# Mutating a minibinder against a bacterial Se/S carrier-like protein

The target is a bacterial putative Se/S carrier protein-like domain-containing protein.

Target sequence: MNDVILFYSTNVALKMEKLVKAGGITAKLIPAPRHLSSDCTFALRFDRRRRAAVERILHNNEIEHAGIHPLDRF

Starting binder: SSKSDDDVDIDNLLSLFDIAREYYREVKRKFERGEDEDLEIDIDEFRRYIRALKQMITDYEAATGGKPSGEDAAKVADIKRFIREAEADLAKLD

Predicted starting complex, target first:
Amino acid sequence: MNDVILFYSTNVALKMEKLVKAGGITAKLIPAPRHLSSDCTFALRFDRRRRAAVERILHNNEIEHAGIHPLDRF
Amino acid sequence: SSKSDDDVDIDNLLSLFDIAREYYREVKRKFERGEDEDLEIDIDEFRRYIRALKQMITDYEAATGGKPSGEDAAKVADIKRFIREAEADLAKLD
Repeated sequence: MNDVILFYSTNVALKMEKLVKAGGITAKLIPAPRHLSSDCTFALRFDRRRRAAVERILHNNEIEHAGIHPLDRF
Repeated sequence: SSKSDDDVDIDNLLSLFDIAREYYREVKRKFERGEDEDLEIDIDEFRRYIRALKQMITDYEAATGGKPSGEDAAKVADIKRFIREAEADLAKLD
């Protein structure tokens, strides 16, 4: 089961992808799902079981994001 | 609370370039194998990578005030060439 983090810019999404992978978390940069955002930005997909670790990385690095959403139905 | 580093740097641009190239190779591989069932979706997603690359190049050039170094300028030129070639290939599929 997966969650996605939405980002305001591609550069921030790429920065977060590097940080998450450096922490040993499997993640994939994907175009933001259309039902979650119309801004044509990127999202970072990760295993929901790692959400606490991902949220810690966001906080520790002060990464601005546009929300975290489940992706398990689509 | 220091300002977050939102500046485009060359390493981030190269990272997106690597991702876009791998996606493009996979789309081409599927097409060559006749696995083009979702081709319109694959092309739409690939164009989102291209759009992002173009925007990041624009931001990078704005942030650096022009030409930072010859090495970095050559890397940006390679990405621009990839974009032109990929767009030409996509136009043939229309």

All structures and binding outcomes here are predictions from modeled complexes, not measurements.

## Asp11→Gly + Asn12→Tyr + Glu45→Asn + Met56→Ile

In the binder's helix 2, Asp11 grazed target Lys18, while Asn12 hydrogen-bonded to target Asn11 and Lys18 and lay against Leu14. In helix 3, Glu45 brushed target Pro31 and Met56 packed against target Leu14.

Predicted binding was weaker than for the starting design, the first baseline. The variant could not be placed reliably, but tyrosine may have fitted poorly into a small polar site.

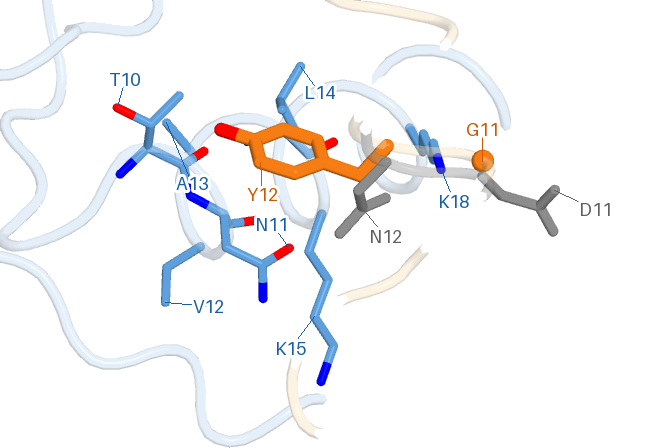
Asn12→Tyr and Asp11→Gly are overlaid on the baseline pose near target Asn11, Leu14 and Lys18, with old side chains gray, new ones orange and target residues blue. In every panel, a dashed line is a polar contact in that particular model; a bond that most other predictions lack is treated as absent in the text.

## Asp5→Trp + Asp6→Arg + Asn12→Gln + Met56→Leu

In binder helix 1, Asp5 skimmed target Asn11 and Lys15, and Asp6 made a backbone hydrogen bond to that asparagine. Binder Asn12 and Met56 both touched target Leu14.

Predicted affinity fell, and the binding geometry was uncertain. Removing acids and adding arginine near a target lysine may have been unfavorable.

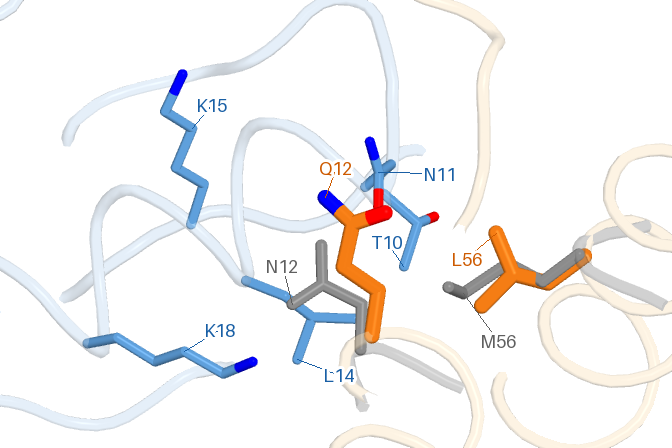
Asn12→Gln and Met56→Leu are overlaid on the baseline pose beside target Asn11, Leu14 and Lys18.

## Asp9→Thr + Tyr23→Gln + Glu45→Gln

Neither Asp9, in the binder's first loop, nor Tyr23, in helix 2, touched the target consistently. Glu45 only brushed target Pro31.

These mutations were predicted to destabilize the complex. No dependable pose emerged, and the sparse original contacts did not explain why.

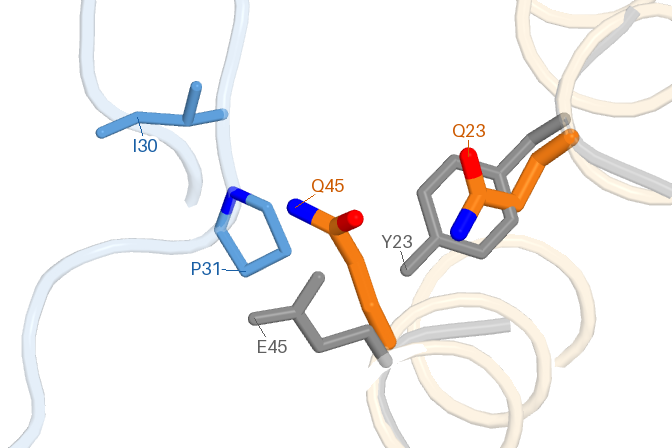
Glu45→Gln and Tyr23→Gln are overlaid on the baseline pose with target Ile30 and Pro31.

## Ser2→Thr + Leu16→Met + Asp44→Arg + Tyr49→Leu

Binder Ser2, in helix 1, had no lasting contact, while Leu16, in helix 2, rested on target Thr10. In helix 3, Asp44 formed a salt bridge with target Arg34, and Tyr49 covered target Pro31 and Phe42.

Predicted affinity was lower, with no trustworthy placement. The charge reversal could have turned attraction to Arg34 into repulsion.

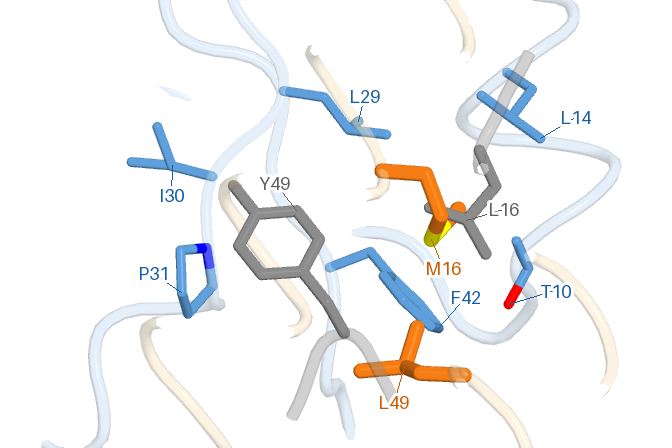
Leu16→Met and Tyr49→Leu are shown with target Thr10, Pro31 and Phe42.

## Asp18→Glu + Glu45→Gln + Tyr49→Met + Asp59→Gln

Binder Asp18 (helix 2) and Asp59 (helix 3) lacked stable contacts. Glu45 and Tyr49 met target Pro31, the tyrosine also reaching Phe42.

Predicted binding was much stronger, and this variant became the baseline. The binder shifted: Gln45 hydrogen-bonded to the backbone of target Ala32 and Thr41, Met49 packed against Pro31, Thr41 and Phe42, and Gln59 hydrogen-bonded to target Asn11. Glu18 stayed unengaged. Binder Ile19 gained packing on Pro31 and Phe42, and Asp6 paired with target Lys15, although Asn12 lost its bond to Lys18.

Flexible methionine may have let the amides settle against polar partners. Gln45 had also appeared in a weaker variant, so the credit belonged to the combination.

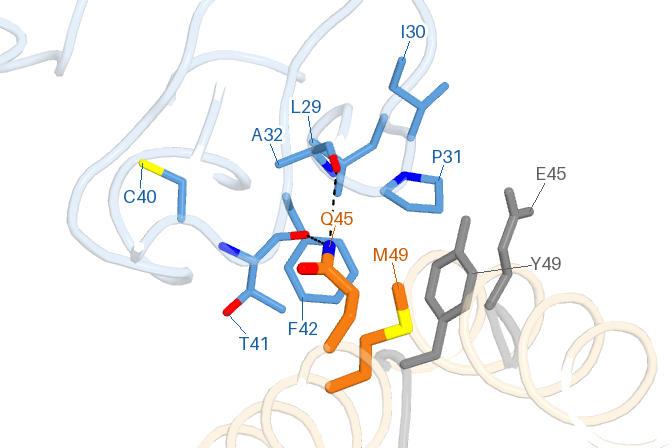
Tyr49→Met and Glu45→Gln are shown with target Pro31, Ala32, Thr41 and Phe42.

## Asp38→Gly + Asp42→Lys + Met56→Arg

Binder Asp38, in the loop before helix 3, and Asp42, within that helix, formed salt bridges with target Arg34. Met56 lay across target Thr10, Asn11 and Leu14.

Predicted affinity fell sharply. Gly38 and Lys42 disengaged, while Arg56 hydrogen-bonded to Asn11 and kept Leu14 but left Thr10. Losing the acids around Arg34 probably contributed.

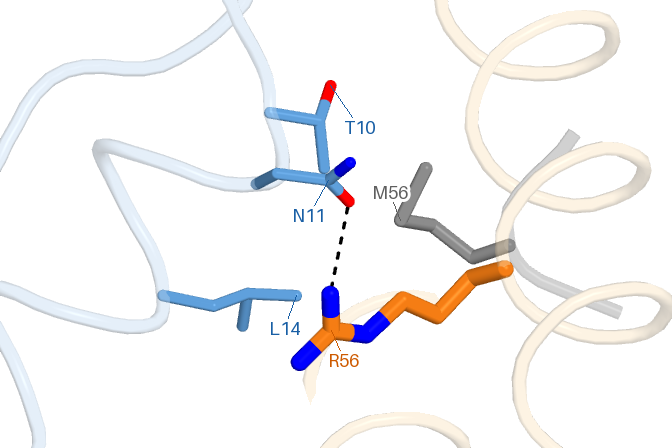
Met56→Arg is shown with target Thr10, Asn11 and Leu14.

## Asp38→Ala + Arg48→Ala + Met49→Arg

Binder Asp38 paired with target Arg34. In helix 3, Arg48 leaned on target Thr41, and Met49 covered Pro31, Thr41 and Phe42.

The variant was predicted to destabilize the complex greatly, and its pose was unresolved. Placing a charge on the hydrophobic patch at position 49 was a plausible cause.

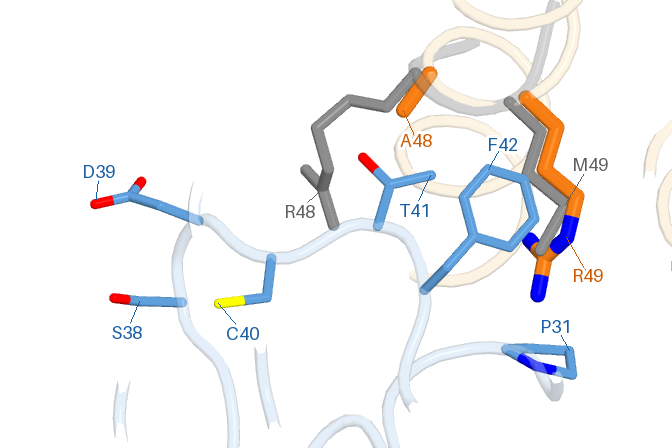
Met49→Arg and Arg48→Ala are overlaid on the baseline pose near target Pro31, Thr41 and Phe42.

## Asp7→Glu + Ser15→Ile + Asp42→Asn

Binder Asp7, in the first loop, grazed target Lys18, and Ser15, in helix 2, skimmed Glu17 and Leu29. Asp42 paired with target Arg34.

Predicted binding weakened. Glu7 made no lasting contact, Ile15 packed against target Leu14, and Asn42 hydrogen-bonded to Arg34. The added packing perhaps failed to offset the lost salt bridge.

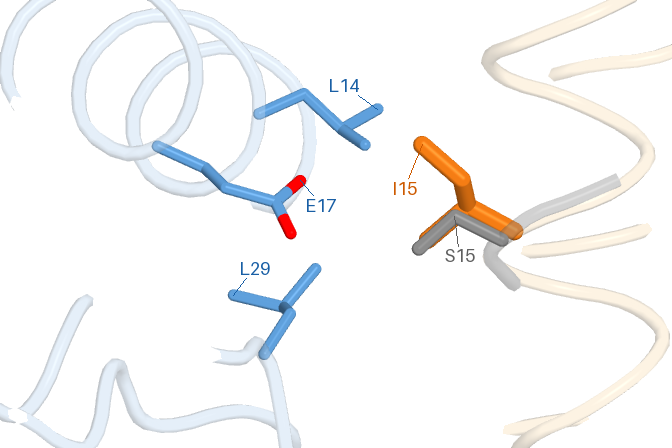
Ser15→Ile is shown with target Leu14, Glu17 and Leu29.

## Asp9→Val + Asp42→Pro + Arg48→Asp

In this baseline, binder Asp9 and Asp42 formed salt bridges with target Lys18 and Arg34, respectively, and Arg48 rested on Thr41.

Predicted affinity was far lower, and no reliable arrangement was found. Both acids were gone, and proline, which lacks a backbone NH, may have disturbed helix 3.

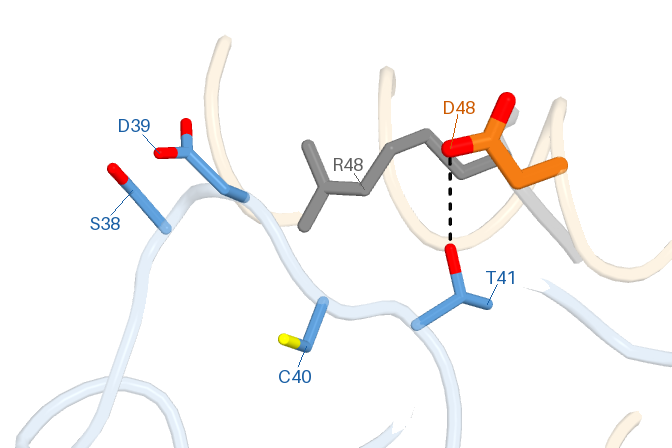
Arg48→Asp is shown with target Ser38, Asp39, Cys40 and Thr41.

## Asp38→Gln + Ile41→Leu + Ala52→Pro

Binder Asp38 and Ile41 (helix 3) both lay against target Arg34. Farther along the helix, Ala52 touched target Thr10.

Predicted affinity dropped. Gln38 hydrogen-bonded to Arg34, and Leu41 and Pro52 kept their partners. However, binder Gln45 lost its bond to target Thr41 and Met56 left Thr10, suggesting that proline had distorted the helix.

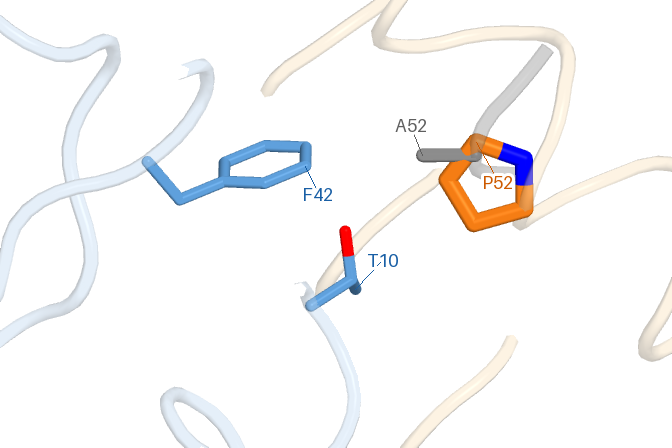
Ala52→Pro is shown with target Thr10 and Phe42.

## Ser4→Asn + Ile19→Leu + Arg48→Ser + Met56→Leu

Binder Ser4, in helix 1, had no regular partner. Ile19, in helix 2, packed against target Leu29, Pro31 and Phe42; Arg48 touched Thr41; and Met56 spanned Thr10, Asn11 and Leu14.

Predicted binding was weaker. Asn4 stayed free and Leu19 added target Ile30, but Ser48 only grazed Thr41 and Leu56 retained just Leu14. Binder Leu16 also lost Thr10 and Leu14, so looser packing there was a likely cost.

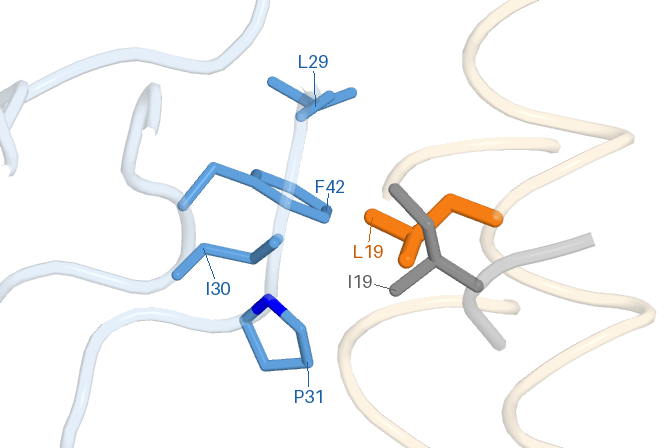
Ile19→Leu is shown with target Leu29, Ile30, Pro31 and Phe42.

## Asp38→Glu + Asp42→Glu + Ala52→Ile + Gln59→Lys

Binder Asp38 and Asp42 paired with target Arg34, Ala52 touched Thr10, and Gln59 hydrogen-bonded to Asn11.

Predicted affinity fell steeply. The pose moved: Glu38 paired with target Arg73, Ile52 met Phe42, and Glu42 and Lys59 disengaged. Salt bridges to target Lys15 and Lys18 disappeared. Extra bulk at position 52 may have displaced the binder, and preserving charge did not preserve the acids' contacts.

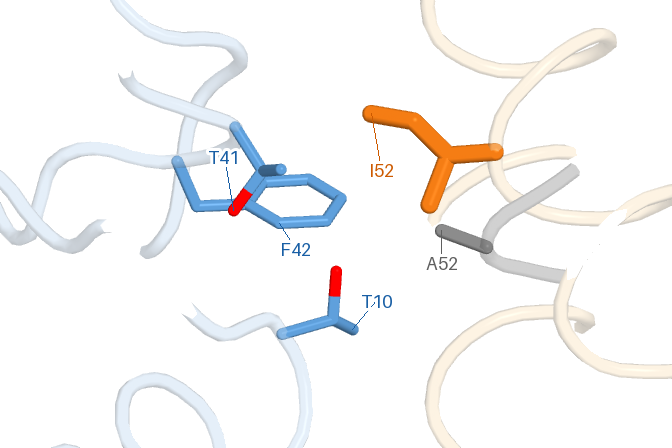
Ala52→Ile is shown with target Thr10, Thr41 and Phe42.

## Leu16→Val + Gln45→Ile + Gln59→Met

Binder Leu16 packed against target Thr10, Leu14 and Phe42. Gln45 hydrogen-bonded to the backbone of target Ala32 and Thr41, and Gln59 to Asn11.

The mutations were predicted to destabilize the complex severely. Val16 reached only Phe42, Ile45 lay against Arg34, and Met59 merely brushed Asn11. Shorter reach and the loss of both amides probably weakened the fit.

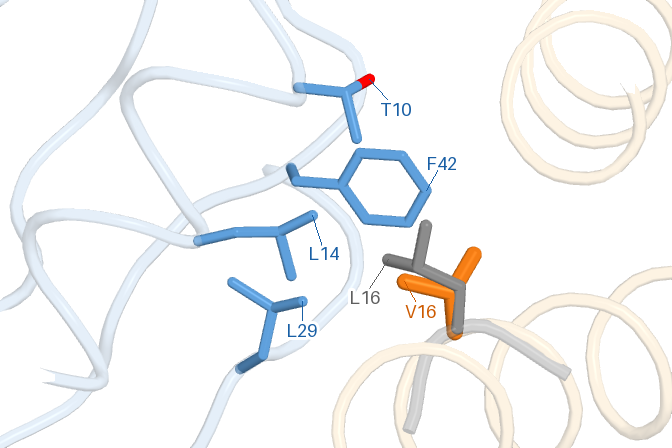
Leu16→Val is shown with target Thr10, Leu14 and Phe42.

## Asp7→His + Gln45→Arg + Arg48→Lys + Ala52→Phe

Binder Asp7 grazed target Lys18, Gln45 held the backbone of Ala32 and Thr41, Arg48 touched Thr41, and Ala52 touched Thr10.

Predicted binding was much weaker, with no convincing pose. Arg45 might have repelled target Arg34, and Phe52 might have crowded the interface.

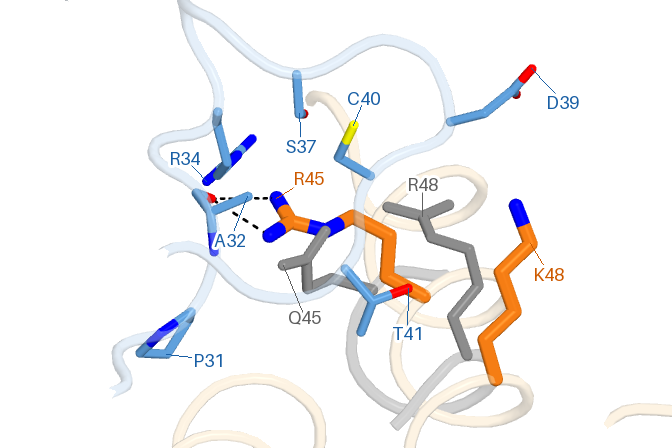
Gln45→Arg and Arg48→Lys are shown with target Ala32, Arg34 and Thr41.

## Asn12→Asp + Ile41→Glu + Arg48→Ala

Binder Asn12, Ile41 and Arg48 packed against target Leu14, Arg34 and Thr41, respectively.

Predicted affinity rose, making this variant the baseline. Each position kept its packing, while Asp12 added a salt bridge to target Lys18 and Glu41 one to Arg34. Binder Tyr23 and Gln45 also hydrogen-bonded to Arg34, which Asp38 released. Better charge complementarity was the likely reason, though no mutation was isolated.

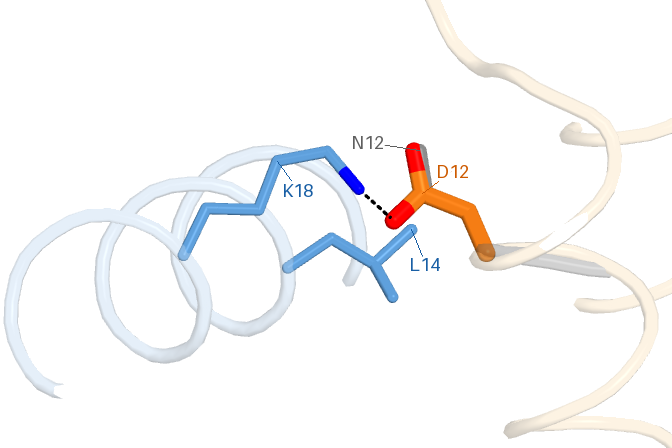
Asn12→Asp is shown with target Leu14 and Lys18.

## Asp7→Val + Asp9→Thr + Ala48→Ser

Binder Asp7 now had no persistent contact, Asp9 paired with target Lys18, and Ala48 touched Thr41.

Predicted affinity was essentially unchanged, so the baseline stayed. Thr9 only grazed Lys18, but Val7 made a backbone hydrogen bond to it, and Ser48 hydrogen-bonded to Thr41. Binder Tyr23 and Gln45 lost their bonds to Arg34. Gains and losses apparently balanced.

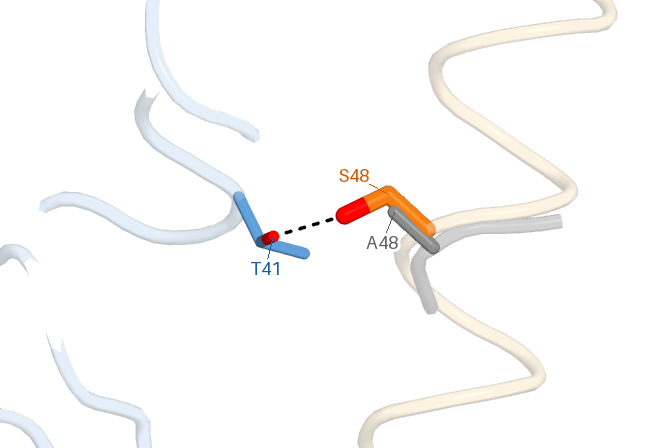
Ala48→Ser is shown with target Thr41.

## The resulting design and the target's preferences

The best design carried Asn12→Asp + Asp18→Glu + Ile41→Glu + Glu45→Gln + Arg48→Ala + Tyr49→Met + Asp59→Gln. Its interface was modeled with confidence, and its predicted binding was far stronger than the starting binder's.

Final binder: SSKSDDDVDIDDLLSLFEIAREYYREVKRKFERGEDEDLEEDIDQFRAMIRALKQMITQYEAATGGKPSGEDAAKVADIKRFIREAEADLAKLD

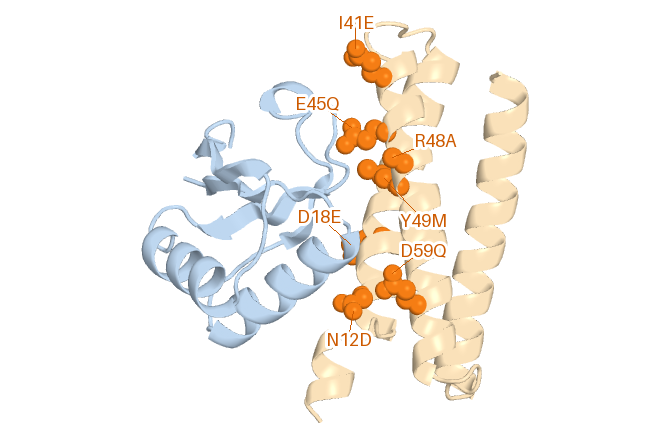
The final complex is shown with the target pale blue, the binder pale orange and side chains that differ from the start as orange spheres.

Because mutations came in groups, preferences at single positions remained inferences. The predictions favored a hydrophobic center, with binder Leu16, Ile19, Met49 and Met56 covering target Thr10, Leu14, Leu29, Pro31 and Phe42, and a small Ala52 beside Thr10. Around it they favored glutamines at binder positions 45 and 59, bonding to the backbone of target Ala32 and Thr41 and to Asn11. Acids suited the flanks: binder Asp12 for target Lys18, and Glu41 and Asp42 for Arg34, assisted by Tyr23. Binder Asp9 appeared replaceable, and position 48 accepted alanine or serine.

The predictions disfavored variants that put positive charge near target Arg34 or on the hydrophobic center, proline in helix 3, bulk at position 52, or shorter side chains at 16 and 56.